Scientist: The target is RsfS, the ribosomal silencing factor of a Deltaproteobacteria bacterium, and the binder is a 79-residue minibinder.

Target sequence: MGRVQPVDGSAGKSSATEPDAKKRRQTADSLAAAKAAIDAALDKKALLPVLIDVSSLASYTDFIAIVSGRSDRQVDAIADGILGAMKARGRSLLGQEGSGSGRWTLLDFGDVVIHVFYHPVREFYDLESLWVDAPRIQLRIPPEAVMAQPDALYGNL

Starting binder sequence: MTKEEVLDDLKVIYSFFARRARMVKKKEEKASGKEKEELRKEREELLDIGVREIALFGKKLPEVVKEDLKEIVEEILGE

In silico complex, binder last:
Amino acid sequence: MGRVQPVDGSAGKSSATEPDAKKRRQTADSLAAAKAAIDAALDKKALLPVLIDVSSLASYTDFIAIVSGRSDRQVDAIADGILGAMKARGRSLLGQEGSGSGRWTLLDFGDVVIHVFYHPVREFYDLESLWVDAPRIQLRIPPEAVMAQPDALYGNL
Amino acid sequence: MTKEEVLDDLKVIYSFFARRARMVKKKEEKASGKEKEELRKEREELLDIGVREIALFGKKLPEVVKEDLKEIVEEILGE
């Protein structure tokens, strides 16, 4: 007759590390907010969105979003669209730089930092080269935002 | 681009890092022990990143902004 082992009916006490689970939830929430900001930019006809996951490389933020506008006025419109969408999601703005310049506006939401460039300014500084080793998040991007013919884009600028 | 436009563009970056460093410094002044040391490291990292990013952009315009870039870096280090 085999020995019967008692089975402890209590679920093993959770030894899961709450900081790890909280970090994953916070990162997923940050990613959703970054995507919402990019969607708002695309609603304002932003071009060439890039979303960079810097959470393993930088201590000051988790996601950097970069988008382009075709004109100084469009840069301002894109930034306003992002501000409205993030406010509607209850995301606090920690600060912003370059607002109203039409060249480069930085929107700081803490875990998400968003750069809105007049496109020639973006190409000149090439901020993305600071993050060549960081993963890019795949985005669903409408065709008009991915690429204009080079002549058409620069001709309209 | 004009020198003035380049300086205004670079201020976007340094102002971001300077503002973030000031926010950390306020927390650091209220903290103690290990938390204070971690906040000091965070503040110093922010300033180091700001300097590196300004230097990267300065490589694209060394002649136009060389002296003004020095002033911008010094302001970041003063935070």

What is the site like?

Colleague: Target strands present hydrophobic Trp104, Leu106 and Val113 alongside acidic Glu97 and Asp108. Helices add Phe124, Tyr125, Leu127 and Leu130, and loops supply Tyr60 and Arg103. The binder lays its first two helices across them. All structures and binding outcomes here are computed, not measured.

Scientist: Edited residues are always the binder's, and their partners the target's. Each variant faces the parent sequence, the best so far. What about arginine in place of Glu45, which hydrogen-bonds to Ser59 from helix 2?

Colleague: It performs about the same in silico, so the parent stays. Arginine only grazes Ser59, suggesting that the bond matters little.

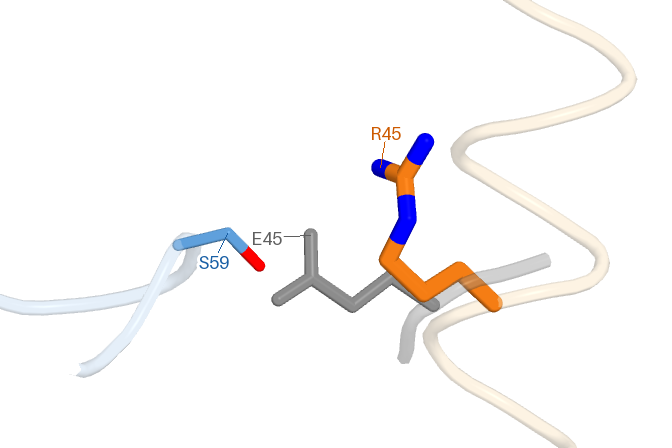
Arginine in place of Glu45 near Ser59, with the old side chain gray, the new one orange and target residues blue. In every panel, a dashed line is a polar contact in that particular model; a bond that most other predictions lack is treated as absent in the text.

Scientist: And serine in place of both Val12 and Gly78? Val12, in helix 1, rests against Glu97, Trp104 and Leu106; Gly78, in helix 3, has no lasting contact.

Colleague: The pair outperforms the parent in silico and is carried forward. Ser12 keeps only Trp104, but the binder's Met1, Glu5 and Asp8 gain contacts with target Arg103. A smaller residue may let helix 1 settle toward that loop, though this variant cannot separate the edits.

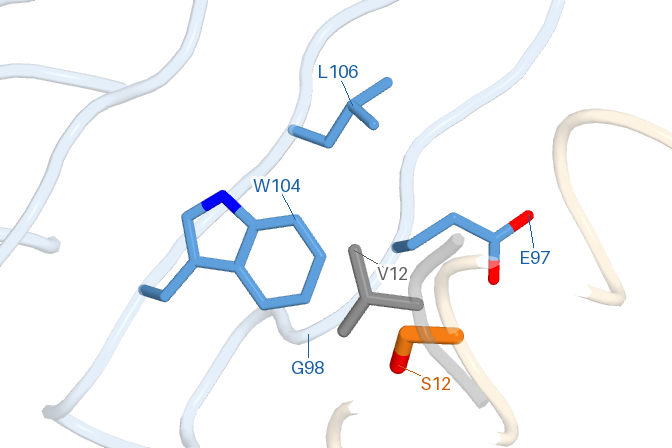
Serine in place of Val12, with Glu97, Trp104 and Leu106.

Scientist: Asp9 in helix 1 salt-bridges Arg103, touches Trp104 and hydrogen-bonds to Tyr125. How does tyrosine in its place do?

Colleague: That edit is computed to be unfavorable and is dropped. Tyrosine meets Ser99, Trp104 and Val121 but loses both polar links. A small carboxylate probably suits this spot because it satisfies a charge and a hydroxyl together.

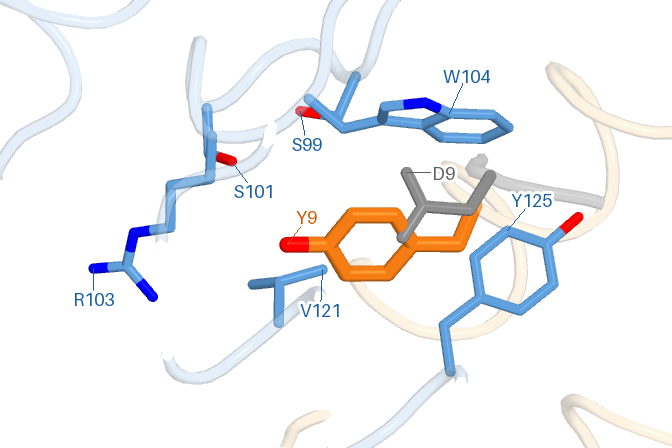
Tyrosine in place of Asp9, with Arg103, Trp104, Val121 and Tyr125.

Scientist: What of glutamine in place of Glu79, the last residue, which has no stable target contact?

Colleague: It outperforms the parent in silico and joins the parent sequence. Glutamine removes a negative charge but also stays clear of the target, so contacts don't explain the gain.

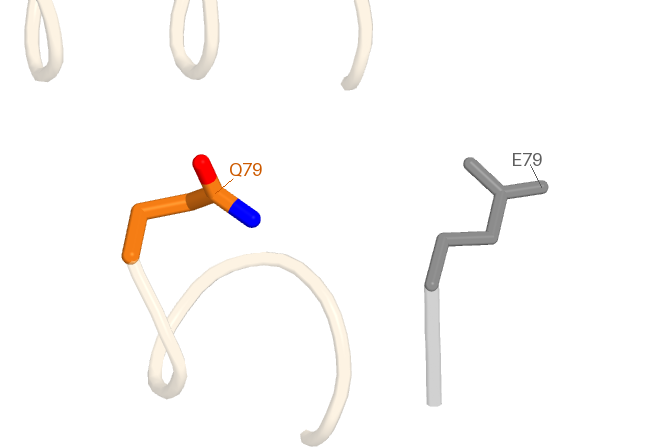
Glutamine in place of Glu79, with the old binder overlaid on the new pose and no target residue close enough to draw.

Scientist: Take valine in place of Ser12, which touches Trp104, and leucine in place of Phe57, which lies against Trp104, Tyr125 and Leu127 from helix 2.

Colleague: Together they underperform in silico and are set aside. Valine regains Glu97 and Leu106, but the added Arg103 contacts vanish, and leucine only brushes the ring's former partners. Either change could be responsible.

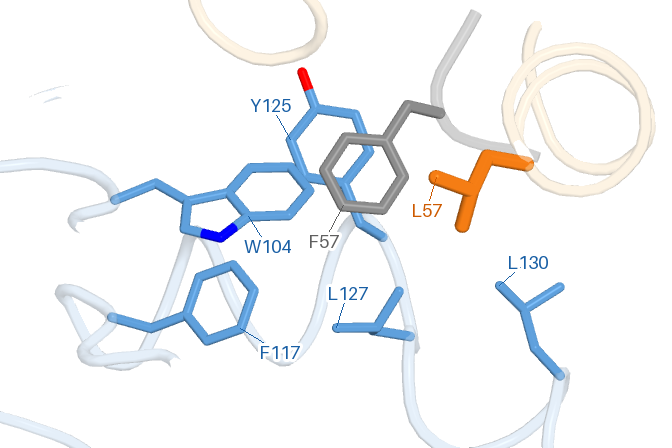
Leucine in place of Phe57, with Trp104, Tyr125 and Leu127.

Scientist: Consider methionine in place of Val6, leucine in place of Glu53, phenylalanine in place of Ala55 and arginine in place of Lys60. Val6 touches Tyr125, Glu53 meets Leu127 and Leu130, Ala55 has no regular partner, and Lys60 lies along Phe124 and Tyr125.

Colleague: The set is computed to be strongly unfavorable, so the parent stands. Leu53 keeps its partners and Phe55 finds none. Met6 only skims the aromatic pair, while Arg60 bonds to Phe124's backbone but leaves Tyr125. Poorer coverage of those rings may contribute.

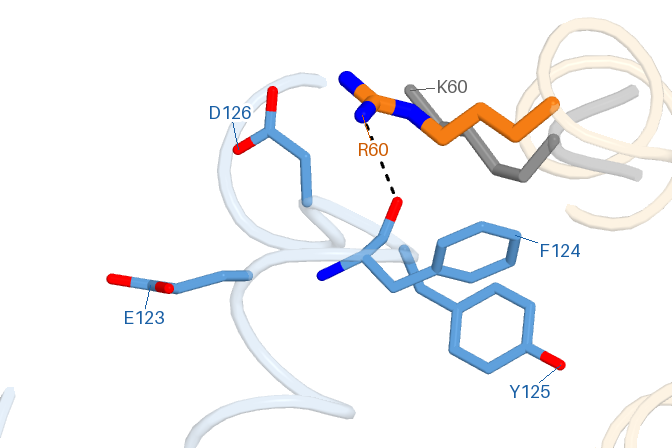
Arginine in place of Lys60, with Phe124 and Tyr125.

Scientist: Leu61, in the loop after helix 2, leans on Phe124. What happens with tyrosine in its place?

Colleague: It underperforms in silico and isn't kept. Tyrosine still meets Phe124, while binder Asp8 loses its salt bridge to Arg103. The ring adds no partner and may nudge helix 1.

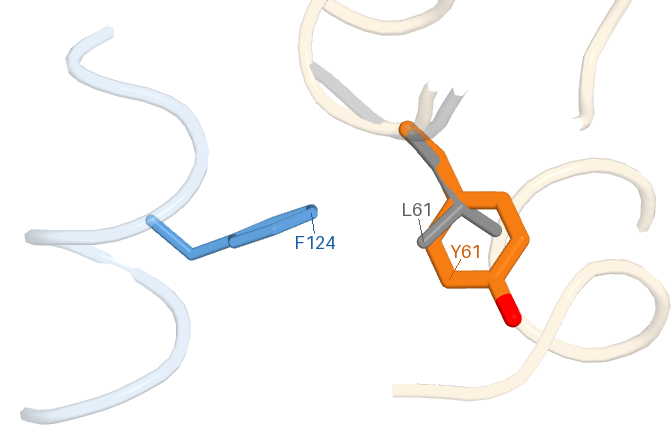
Tyrosine in place of Leu61, beside Phe124.

Scientist: How about valine in place of Ser12, the neighbor of target Trp104, on its own?

Colleague: The computed effect is unfavorable, so serine stays. Valine again adds Glu97 and Leu106 as the binder's Met1, Glu5 and Asp8 lose contacts with Arg103. In this parent, those seem worth more than the extra packing.

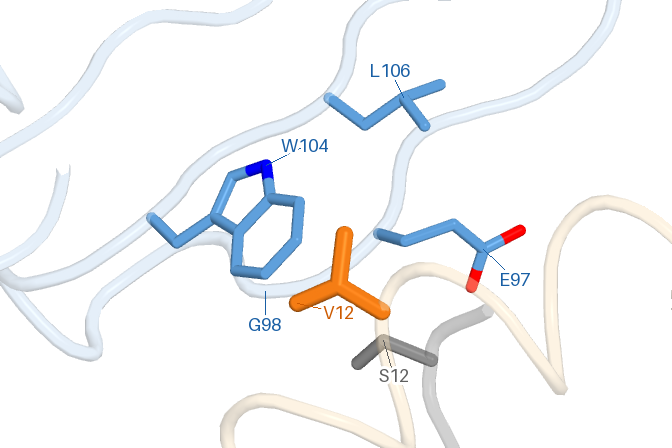
Valine in place of Ser12, with Glu97, Trp104 and Leu106.

Scientist: And phenylalanine in place of Asp8, which salt-bridges Arg103, plus tryptophan in place of Leu61, against Phe124?

Colleague: This variant underperforms in silico and is discarded. Phe8 hardly reaches Gly98 and Arg103, and Trp61 only grazes Phe124. The rings apparently bury too little to repay a lost charge pair.

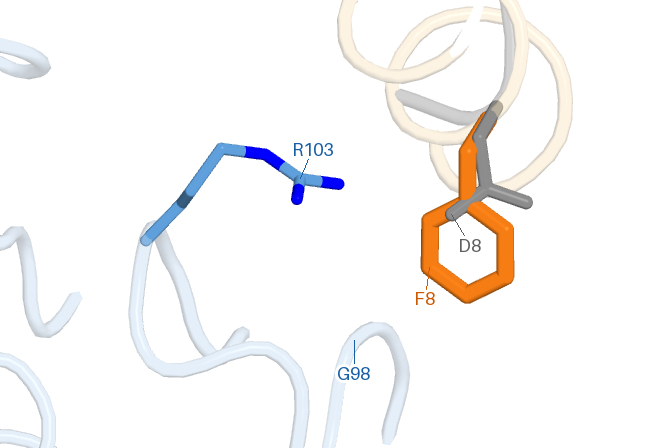
Phenylalanine in place of Asp8, with Gly98 and Arg103.

Scientist: Suppose we put arginine in place of Ser15, tyrosine in place of Glu42, lysine in place of Arg52 and valine in place of Lys60. Ser15 hydrogen-bonds to Glu97, Glu42 touches Ser59, Arg52 skims Leu130, and Lys60 covers Phe124 and Tyr125.

Colleague: The combination is computed to be unfavorable and goes no further. Arg15 salt-bridges Glu97, Tyr42 adds Tyr60, and Lys52 and Val60 keep the same partners. But binder Arg19 loses its bridge to Asp108, perhaps because neighboring arginines compete at one acidic patch.

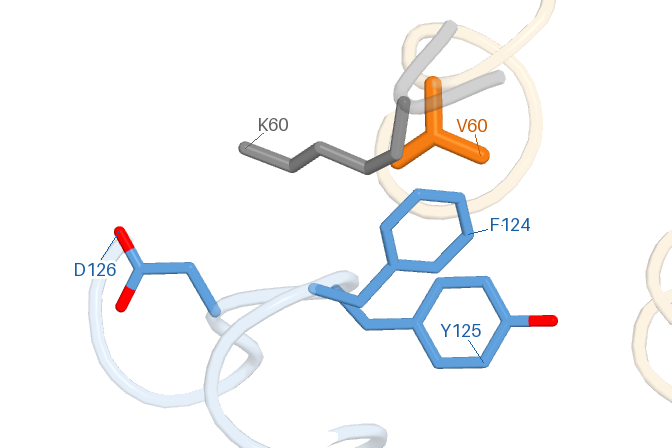
Valine in place of Lys60, with Phe124 and Tyr125.

Scientist: What does leucine in place of Phe57 do alone, where the ring meets Trp104, Tyr125 and Leu127?

Colleague: It underperforms in silico, so phenylalanine remains. Leucine loses Leu127, and binder Glu5 loses its bridge to Arg103. In this parent, the larger ring may fill the hydrophobic patch better.

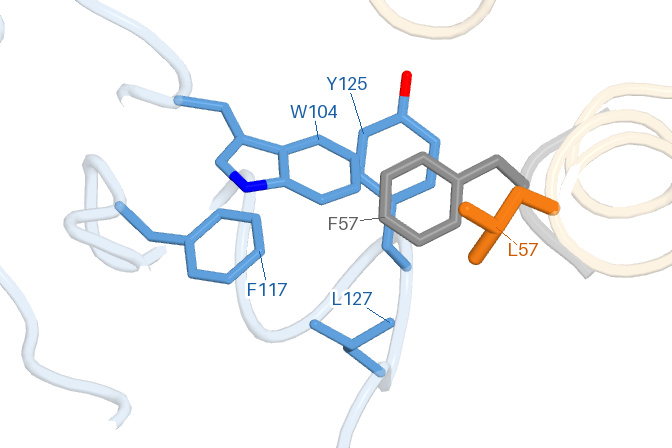
Leucine in place of Phe57, with Trp104, Tyr125 and Leu127.

Scientist: Now combine valine in place of Ser12, leucine in place of Phe57, and glutamate in place of both Lys25 and Lys66. Ser12 touches Trp104, Phe57 meets Trp104, Tyr125 and Leu127, and neither lysine holds a target contact.

Colleague: That outperforms the parent in silico, and all four edits are carried forward. Val12 touches Glu97 and Trp104, and Leu57 keeps all the ring's partners. Valine and leucine were unfavorable separately and together, so the glutamates, one or both, appear to tip the balance. Neither engages the target, so contacts leave this unexplained; an effect on the binder's charge or fold is conceivable.

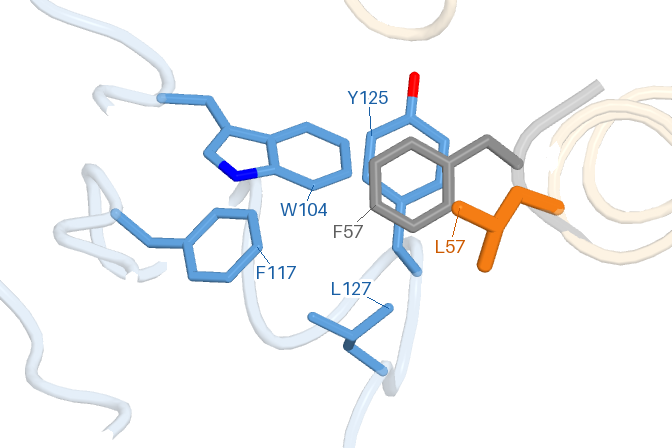
Leucine in place of Phe57, with Trp104, Phe117, Tyr125 and Leu127.

Scientist: What about leucine in place of Phe16, tyrosine in place of Phe17, and isoleucine in place of both Glu45 and Leu61? Phe16 sits among Tyr60, Leu106, Asp108 and Val113; Phe17 touches Tyr60, Glu45 bonds to Ser59, and Leu61 meets Phe124.

Colleague: They are computed to be unfavorable, and none is retained. Leu16 keeps its partners and Tyr17 adds a hydrogen bond to Tyr60, but both isoleucines lose contact. Thinner coverage at the edges could be the cost.

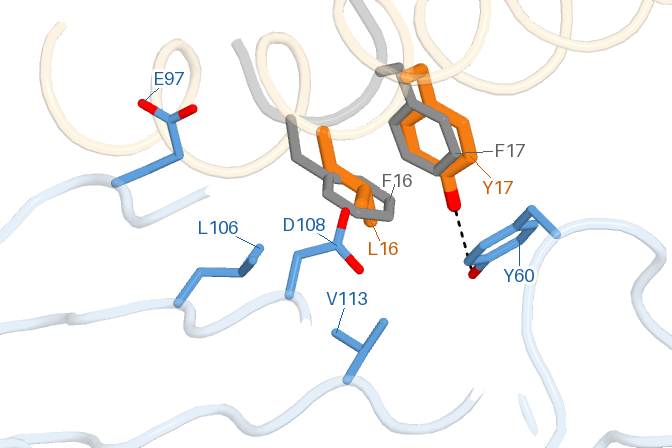
Leucine in place of Phe16 and tyrosine in place of Phe17, with Tyr60, Leu106, Asp108 and Val113.

Scientist: And aspartate in place of Glu5, which salt-bridges Arg103, with lysine in place of Glu53, which touches Leu130?

Colleague: The computed effect is roughly neutral, leaving the parent unchanged. Aspartate preserves the bridge, and lysine brushes Tyr60, Leu130 and Trp131. Binder Arg19 loses Leu94 and Asp108, possibly offset by binder Asp8 gaining Ser99 and Gly100.

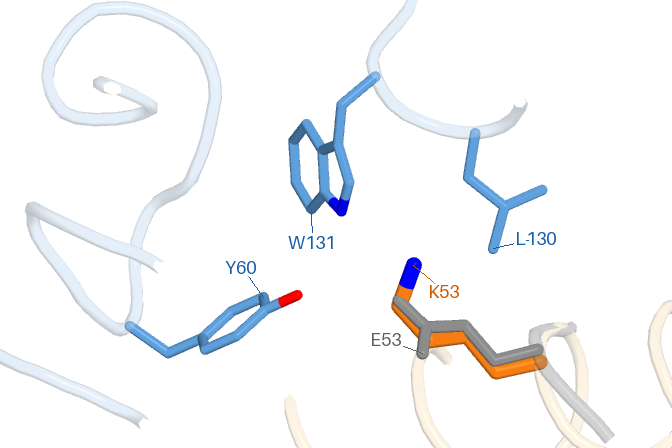
Lysine in place of Glu53, with Tyr60, Leu130 and Trp131.

Scientist: Take lysine in place of Arg19, aspartate in place of Glu45, leucine in place of Glu53 and alanine in place of Gly58. Arg19 bridges Glu97 and Asp108 and bonds to Leu94's backbone. Glu45 bonds to Ser59, Glu53 touches Leu130, and Gly58 has no steady partner.

Colleague: In silico this underperforms by a wide margin and is dropped. Lys19 holds only Glu97, Asp45 and Ala58 have no lasting contacts, and Leu53 skims Leu130. Binder Val12 also loses Trp104, and Leu57 loses Leu127. The losses may add up, but no edit is isolated.

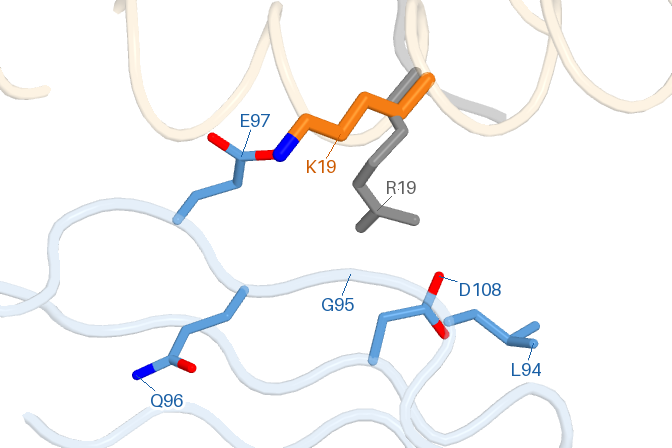
Lysine in place of Arg19, with Leu94, Glu97 and Asp108.

Scientist: How about valine in place of Ile13, glutamine in place of Arg19, phenylalanine in place of Met23 and histidine in place of Lys60? Ile13 touches Trp104, Arg19 holds Leu94, Glu97 and Asp108, Met23 meets Leu94, and Lys60 covers Phe124 and Tyr125.

Colleague: The variant comes out level in silico, so the parent stays. Val13 and Phe23 keep their partners, and Gln19 forfeits the salt bridges, while His60 adds hydrogen bonds to the backbone of Phe124 and Tyr125. Those may compensate; Arg19 seems replaceable in some settings.

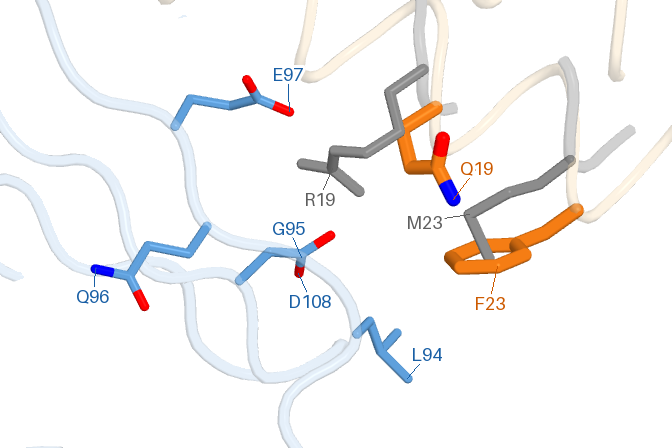
Glutamine in place of Arg19 and phenylalanine in place of Met23, with Leu94, Glu97 and Asp108.

Scientist: Consider alanine in place of Phe16, glutamine in place of both Arg20 and Leu56, and leucine in place of Glu42. Phe16 spans Tyr60, Leu106, Asp108 and Val113. Arg20 bridges Asp108 and bonds to the backbone of Tyr60 and Gly110. Leu56 grazes Leu130, and Glu42 now lacks a partner.

Colleague: That is computed to be highly unfavorable and isn't adopted. Gln56 meets Leu130 and Leu42 stays clear, but Ala16 keeps only Leu106, and Gln20 just a hydrogen bond to Asp108. A hollowed hydrophobic center and a weakened polar network are the likely causes.

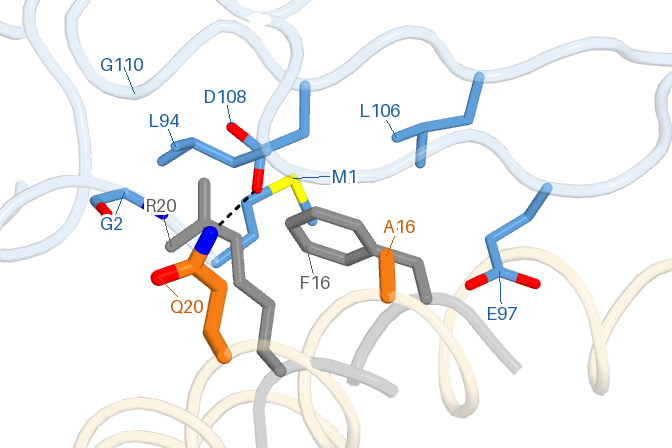
Glutamine in place of Arg20 and alanine in place of Phe16, with Leu106, Asp108 and Gly110.

Scientist: What of tyrosine in place of both Phe17 and Arg20, serine in place of Arg19 and histidine in place of Glu53? Phe17 touches Tyr60, both arginines bridge Asp108, and Glu53 meets Leu130.

Colleague: It underperforms badly in silico, so the parent holds. The binder shifts: Tyr17 moves to Leu130, Tyr20 bonds to His115, His53 bonds to Tyr125's backbone, and Ser19 skims Glu97 and Leu106. Removing both positive charges plausibly releases helix 1 from the acidic patch.

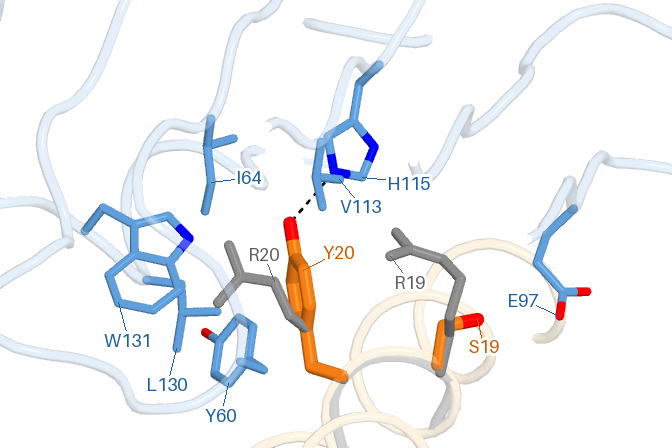
Tyrosine in place of Arg20 and serine in place of Arg19, with Tyr60, Glu97 and His115, and the old binder overlaid on the new pose.

Scientist: And tryptophan in place of both Asp9 and Glu42, leucine in place of Phe16 and isoleucine in place of Glu45? Asp9 links Arg103 and Tyr125, Glu42 has no partner, Phe16 spans Tyr60 to Val113, and Glu45 bonds to Ser59.

Colleague: The computed outcome is strongly unfavorable, and the edits are dropped. The binder moves, with Trp9 against Trp104, Tyr125 and Leu127 but without the polar links. Leu16 keeps its partners, Trp42 grazes Ser59, and Ile45 loses it. As with tyrosine, bulk at position 9 may disrupt the hold on Arg103.

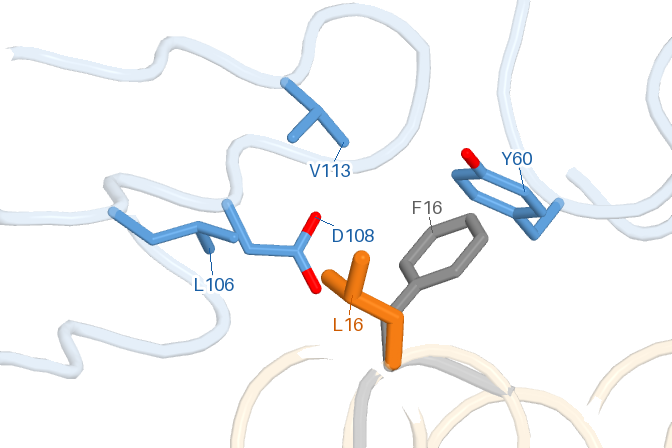
Leucine in place of Phe16, with Tyr60, Leu106, Asp108 and Val113, and the old binder overlaid on the new pose.

Scientist: Which design is best overall?

Colleague: The parent sequence carrying Glu25, Leu57, Glu66, Ser78 and Gln79, with Val12 restored. It far outperforms the start in silico, with a confidently predicted interface, although only Leu57 among those five touches the target.

Final binder sequence: MTKEEVLDDLKVIYSFFARRARMVEKKEEKASGKEKEELRKEREELLDIGVREIALLGKKLPEVVEEDLKEIVEEILSQ

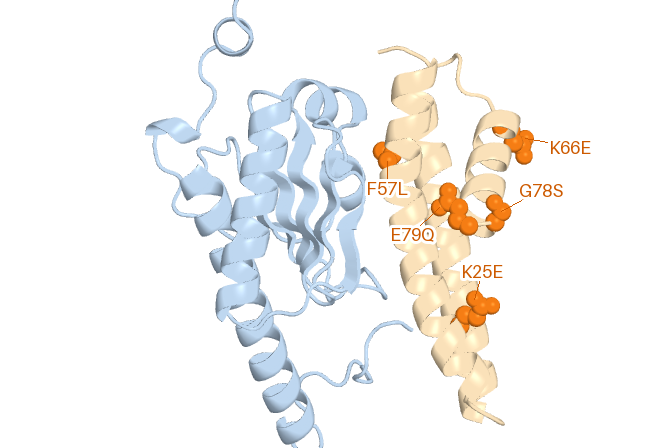
The final complex, with the target pale blue, the binder pale orange and side chains that differ from the start as orange spheres.

Scientist: So what does this target want from a binder?

Colleague: The predictions favor a hydrophobic middle between oppositely charged anchors. At one end, binder Asp9 links target Arg103 and Tyr125, helped by an acid at position 5. At the other, binder Arg20 and Arg19 meet target Asp108 and Glu97, though Arg19 can be traded and neither was edited alone. Between them, binder Phe16 covers target Tyr60, Leu106 and Val113, while positions 13 and 57 supply hydrophobic side chains against Trp104. Binder Lys60 and Leu61 cover target Phe124. Serine or valine at 12, and phenylalanine or leucine at 57, depend on the rest of the sequence.

The predictions disfavor aromatic rings at binder positions 9 and 61, and combinations that shrink Phe16 or remove Arg20. They also suggest that residues away from the interface can change the outcome.